# Reading the interface between a minibinder and FliJ

The starting design is an 89-residue minibinder that sits against both a helical surface and an exposed strand of its target, the flagellar protein FliJ from Thermodesulfobacteriota. Every structure and binding outcome here is computed, not measured.

Target sequence: MSIRLLAIELYRAQKKVHTLSDQLENAAIKEKERLRGELRAAEAECRQLRRMIDAQKESAEDRVVFNRFLSGK

Starting design: SPMYRVRIEVYVFDESKIPEIREKAEAVLRGLGVEVTTEESEGVITFNTIKPLTMREVMRIINSLKALARGNDDMAVEFEVTEVPPDEQ

Co-folded model of the target and the binder:
Amino acid sequence: MSIRLLAIELYRAQKKVHTLSDQLENAAIKEKERLRGELRAAEAECRQLRRMIDAQKESAEDRVVFNRFLSGK
Amino acid sequence: SPMYRVRIEVYVFDESKIPEIREKAEAVLRGLGVEVTTEESEGVITFNTIKPLTMREVMRIINSLKALARGNDDMAVEFEVTEVPPDEQ
């Protein structure tokens, strides 16, 4: 999986954490258990995605793509 | 000599960090004297260099932004280097 896809997924997961944290602040007590479960799952997703990005950065330096013109007159 | 343009994609993992990381990346480019257009969407800040560059200038950009990314856990960076035809330089 490319760093681009992982980074976009991590960005989205971080936004989910933020949204759930805000909802949790205002939730009724019986809703809080469900929201805490969802928040923990989103936080775990963030940690997993971060580990995958870190592994990609270690195995290959930041990617550079070269596009060359074939007409070399 | 061959000349190039660079497309730089900066991935920011936390929305709250976008202004800080954008400013740091822009400061790096400004310090190198590199003019860019800038676009931002869904945690990706894209810089496109405007003037044709030598390979030495390209490598300065790449190395400086890689160093920034290594110093910041909330970002990653990718580069696309495109050769400019001699008749368009």
């Amino acid at each position: 999986m490319s760093i681009r896809l992982l980074a976009i997924e991590l960005y989205r997961a971080q936004k989910k954490v933020h949204t759930l944290s805000d909802q949790l602040e205002n939730a009724a007590i019986k809703e809080k258990e469900r929201l805490r479960g969802e928040l923990r799952a989103a936080e775990a997703e963030c940690r997993q995605l971060r580990r995958m990005i870190d592994a990609q950065k270690e195995s290959a330096e930041d990617r550079v793509v070269f596009n060359r013109f074939l007409s070399g007159k | 000599s061959p000349m190039y343009r660079v497309r730089i994609e900066v991935y920011v993992f936390d929305e709250s960090k976008i202004p800080e990381i954008r400013e740091k990346a822009e400061a790096v480019l400004r310090g190198l004297g590199v003019e860019v257009t800038t676009e931002e969407s869904e945690g990706v800040i894209t810089f496109n260099t405007i003037k044709p560059l030598t390979m030495r200038e390209v490598m300065r950009i790449i190395n400086s932004l890689k160093a920034l990314a290594r110093g910041n856990d909330d970002m990653a960076v990718e580069f696309e280097v495109t050769e400019v035809p001699p008749d368009e330089q």

The binder's fourth strand pairs with the target's strand, with backbone hydrogen bonds running from binder F79, V81 and E83 to target R63, V65 and N67. On the helical side, binder Y11 rests against target R4 and A7, and binder F13 nestles among target A7, L10 and I53. Binder E9, E42 and D74 form salt bridges with target R4, R12 and R50, respectively.

Each round swaps residues in the current lead, the best binder so far, and is judged against it.

## The paired strand and outlying positions

Round 1. Is binding to the target preserved in the R70K variant?

Prediction: Yes, essentially preserved. Neither arginine nor lysine holds a lasting target contact from this spot on the binder's second helix. The starting design remains the lead.

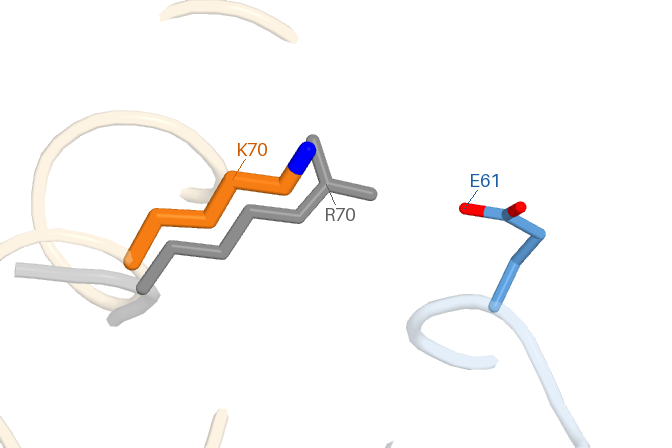
R70K near target E61, with the old side chain in gray, the new one in orange and the target in blue. Here and below, any dashes link polar atoms that lie close in one sampled model; the text goes by what most predictions agree on, which may be fewer bonds.

Round 2. Does the E80F variant gain or lose affinity?

Prediction: It gains affinity and becomes the current lead. On the fourth strand, glutamate lies against target V65 and hydrogen-bonds to target N67. Phenylalanine keeps only the V65 contact, so a nonpolar ring probably suits that valine well enough to outweigh the lost bond.

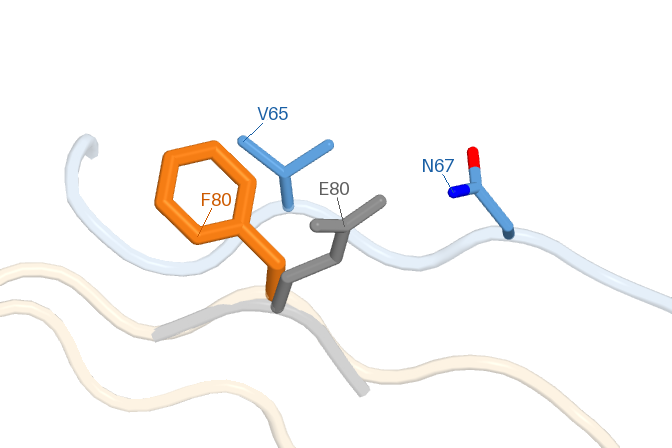
E80F with target V65 and N67.

Round 3. Does D73K favor or disfavor binding?

Prediction: It does neither. This loop residue bonds to target R50 through its backbone before and after, which may explain why reversing its charge matters so little.

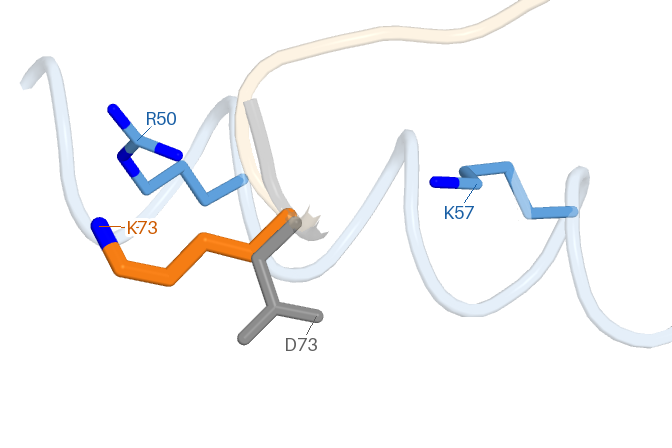
D73K with target R50 and K57.

Round 4. After V6L, how well does the binder bind?

Prediction: Probably about as well as before. Neither valine nor the larger leucine engages the target from this first-strand position.

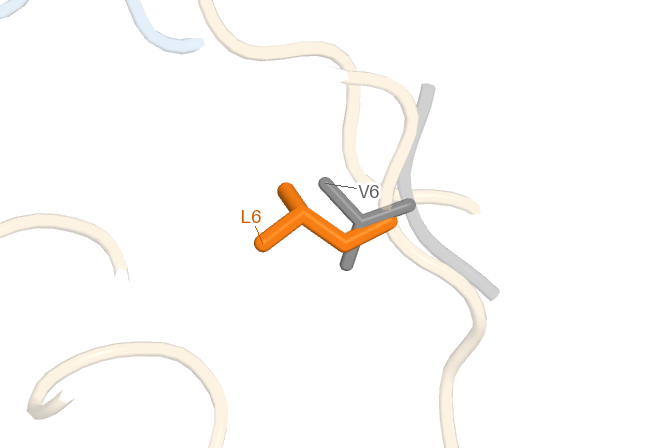
V6L, with no target residue close enough to draw.

Round 5. Is binding preserved with T82N?

Prediction: Yes, essentially preserved. Threonine on the fourth strand only grazes target N67, while asparagine hydrogen-bonds to it. Polar groups must give up water to pair with each other, so the net benefit may be small.

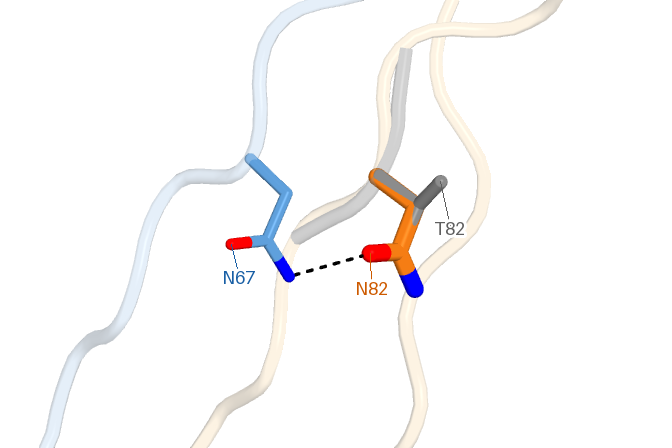
T82N with target N67.

## The loops and the fourth strand

Round 6. Does the variant with F13G and E83I gain or lose affinity?

Prediction: It loses a great deal, and the binder can no longer be placed reliably on the target. In the lead, loop residue F13 contacts target A7, L10 and I53, while strand residue E83 pairs with target N67 and touches F69. Glycine removes a hydrophobic ring and loosens the backbone, a plausible cause, although neither swap is tested alone.

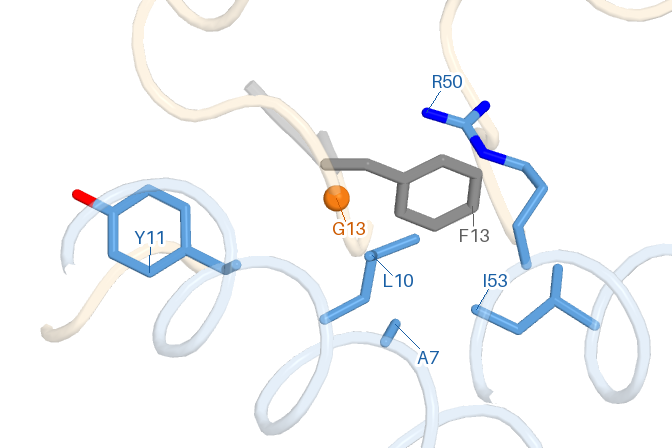
F13G laid onto the earlier design's pose, with target A7, L10, Y11, R50 and I53.

Round 7. Do D14N and V81F together favor or disfavor binding?

Prediction: They disfavor it. Loop position 14 loosens its contact with target Q14. Phenylalanine at 81 reaches target V64 and F66 but lacks valine's backbone bonds to V65 and N67, and binder F79 loses its bond to target R63. The bulky ring may be prying the strands apart, though D14N could share the blame.

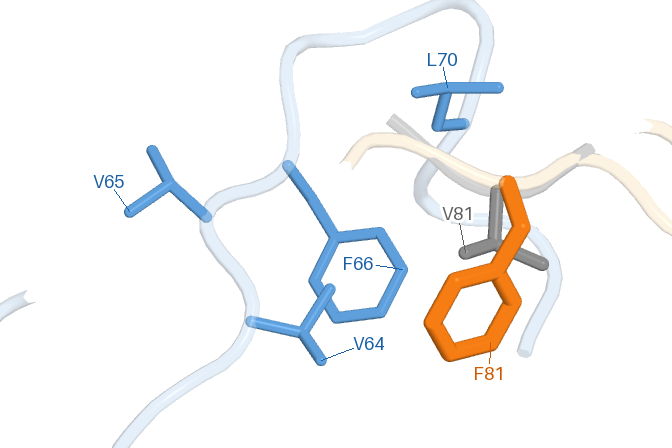
V81F with target V64, V65, F66 and L70.

Round 8. After F80N, how well does the binder bind?

Prediction: Probably less well than before. Asparagine still touches target V65 and restores the hydrogen bond to target N67. Both polar residues tried here make that bond and both trail phenylalanine, suggesting that nonpolar cover for V65 matters more.

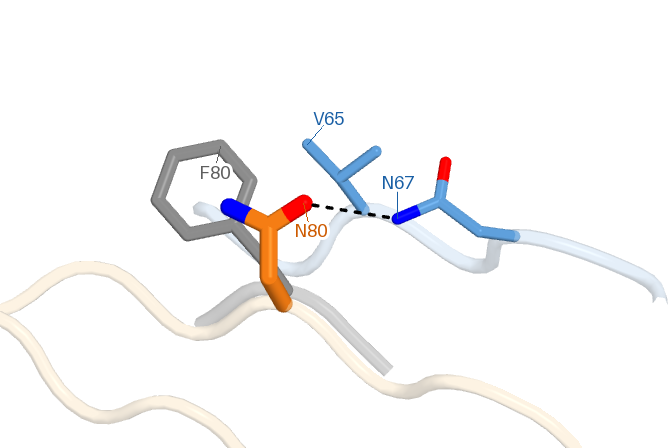
F80N with target V65 and N67.

Round 9. Is binding preserved in the E83L variant?

Prediction: Yes, essentially preserved. Leucine gives up glutamate's contact with target F69 but keeps the backbone pairing with target N67, which seems to be this position's main job.

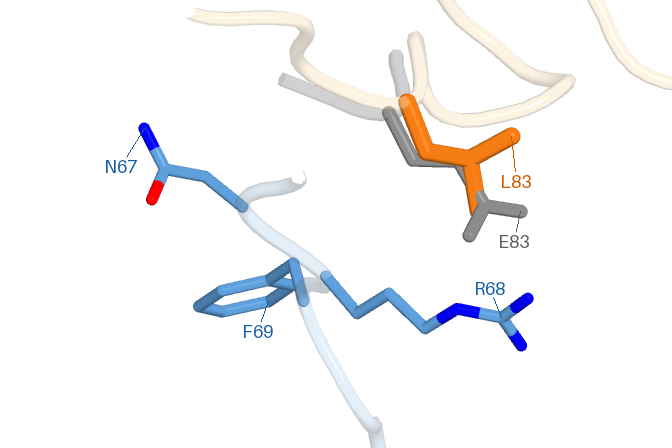
E83L with target N67, R68 and F69.

Round 10. Does the G43I variant gain or lose affinity?

Prediction: It loses affinity. The loop glycine only brushes target Y11, whereas isoleucine presses against target A7 and Y11. Meanwhile, binder D14, E15 and V44 lose touch with target Q14, K15 and I8, respectively. The added bulk may disturb the surrounding fit.

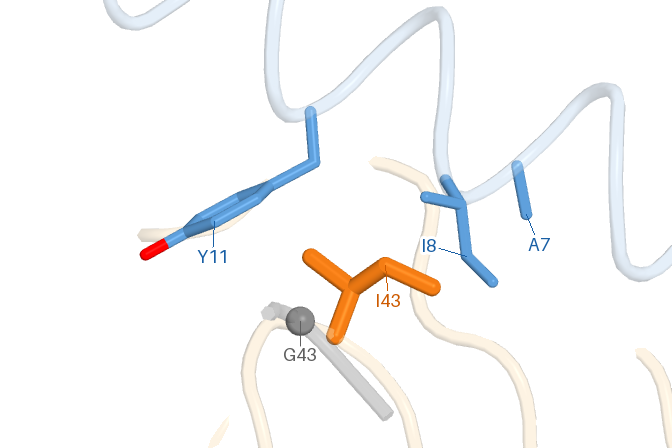
G43I with target A7, I8 and Y11.

## The helical face and the start of the paired strand

Round 11. Does S16F favor or disfavor binding?

Prediction: It favors binding, and joins E80F in the current lead. Serine on the binder's first helix has no persistent partner, but phenylalanine reaches target H18. Contact between the rings probably extends the interface.

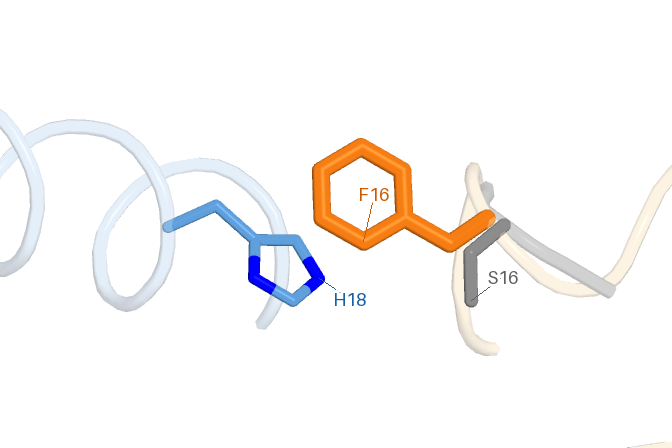
S16F with target H18.

Round 12. After V77N, how well does the binder bind?

Prediction: Probably about as well as before, so the lead stands. Valine and asparagine alike only skim target R63 from the fourth strand.

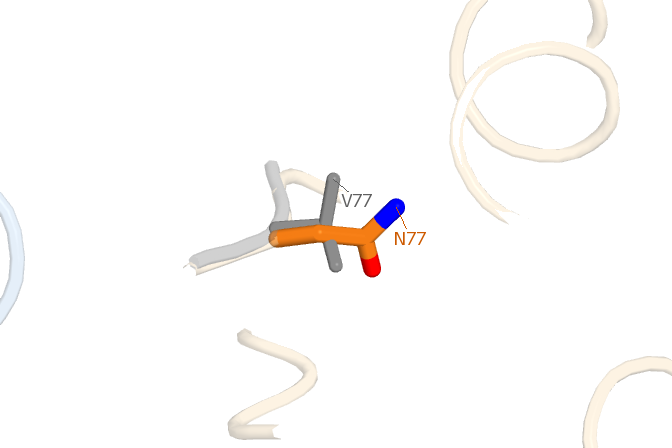
V77N, with no target residue near enough to show.

Round 13. Is binding preserved with F13M and E42Q?

Prediction: No, it's reduced. Methionine meets the same target residues as phenylalanine, A7, L10 and I53, but is more flexible. Neutral glutamine at loop position 42 loses the salt bridge to target R12 and only grazes target Y11. Either change could account for the decline.

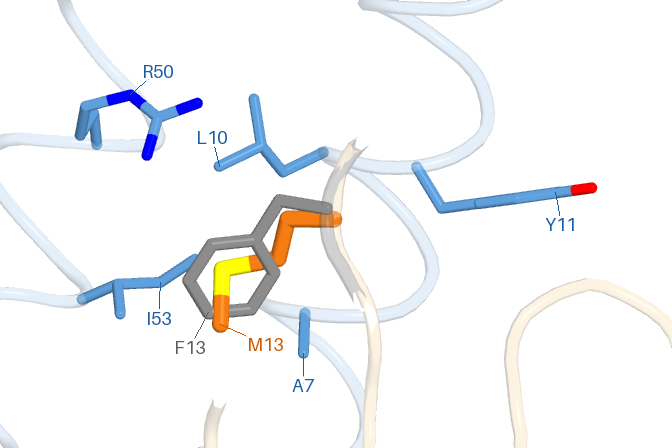
F13M with target A7, L10, Y11, R50 and I53.

Round 14. Does the F16R variant gain or lose affinity?

Prediction: Neither; affinity is about the same, and phenylalanine stays. Arginine still lies against target H18, adding a hydrogen bond to it and a salt bridge to target D22. Reaching H18 may be what counts, with the extra polar bonds bringing little net reward.

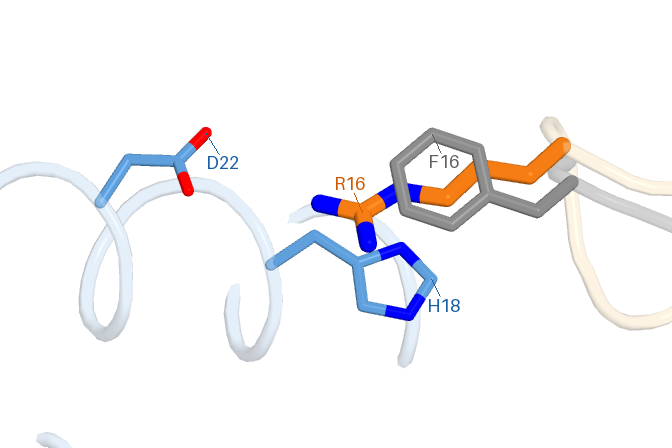
F16R with target H18 and D22.

Round 15. Do Y11A and E15D together favor or disfavor binding?

Prediction: They strongly disfavor it. On the binder's first strand, tyrosine covers target R4 and A7, while alanine scarcely reaches A7. On the first helix, aspartate keeps glutamate's contacts with target Y11 and K15 and hydrogen-bonds to H18. Losing the tyrosine ring looks the likelier cause, but the swaps are not separated.

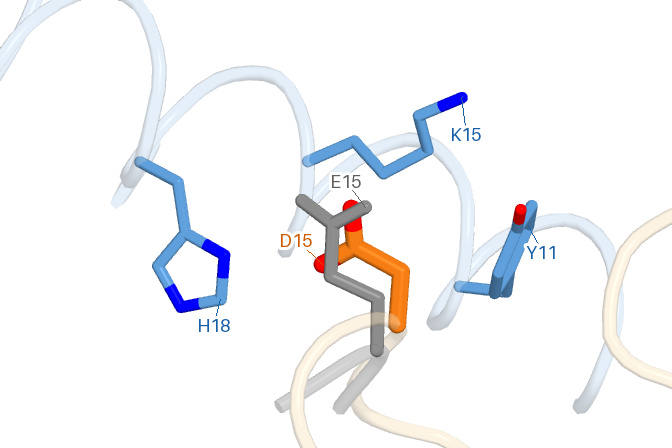
E15D with target Y11, K15 and H18.

Round 16. After V12F and E15L, how well does the binder bind?

Prediction: Probably about as well as before. Phenylalanine on the first strand settles against target Y11, which valine hardly reaches. Leucine keeps target K15 but trades target Y11 and H18 for Q14, bonding to it through the backbone. Binder D14 and V44 lose contacts, so gains and losses may cancel.

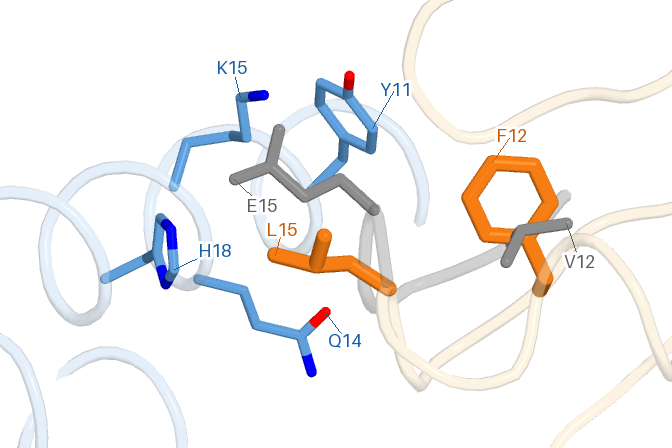
V12F and E15L with target Y11, Q14, K15 and H18.

Round 17. Is binding preserved with E15I and V77N?

Prediction: Preserved and improved, making this the current lead. Like glutamate, isoleucine contacts target Y11 and K15, but it leaves H18 for Q14, where it adds a backbone hydrogen bond. Binder N77 now hydrogen-bonds to target D62, where valine only skimmed R63.

V77N alone makes little difference to the same lead, which points to E15I or to the combination. Isoleucine may suit the target's tyrosine ring and the nonpolar stems of its Q14 and K15. Leucine brings no gain alongside V12F, however, so being nonpolar may not be enough.

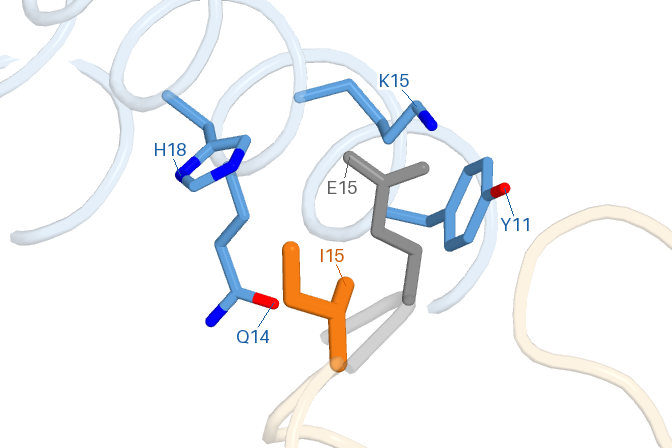
E15I with target Y11, Q14, K15 and H18.

## The whole interface

The best design overall carries E15I, S16F, V77N and E80F. It is predicted to bind far better than the start, and its interface is modelled with confidence.

Final design: SPMYRVRIEVYVFDIFKIPEIREKAEAVLRGLGVEVTTEESEGVITFNTIKPLTMREVMRIINSLKALARGNDDMANEFFVTEVPPDEQ

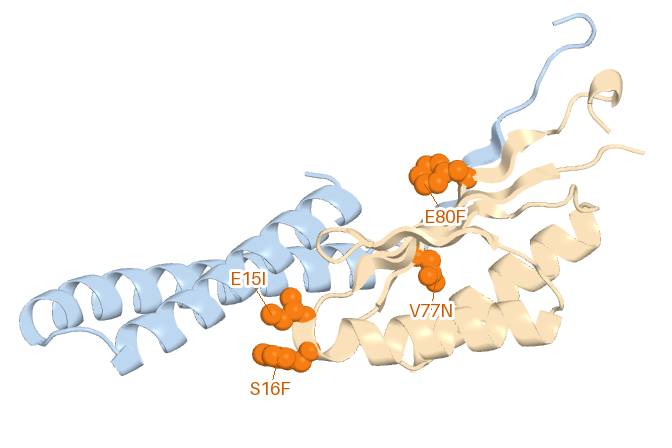
The final complex, with the target in pale blue, the binder in pale orange and the side chains that differ from the start as orange spheres.

Along the target's strand, the predictions favor intact backbone pairing through binder positions 79, 81 and 83. They prefer phenylalanine at 80, over target V65, to either polar residue tried. Compact valine looks the safer choice at 81, while 82 and 83 tolerate some change.

On the helical face, they favor keeping the aromatic rings at binder 11 and 13 and the acid at 42 opposite target R12, although that evidence comes from paired swaps. Isoleucine at 15 does well together with asparagine at 77. Position 16 appears to suit a large side chain such as phenylalanine or arginine, though its contact with target H18 is not a clear feature of the final model.

The predictions argue against bulk at binder 43, and probably at 81, where new contacts come at the expense of existing ones. They also give little reason to add a hydrogen bond or salt bridge for its own sake.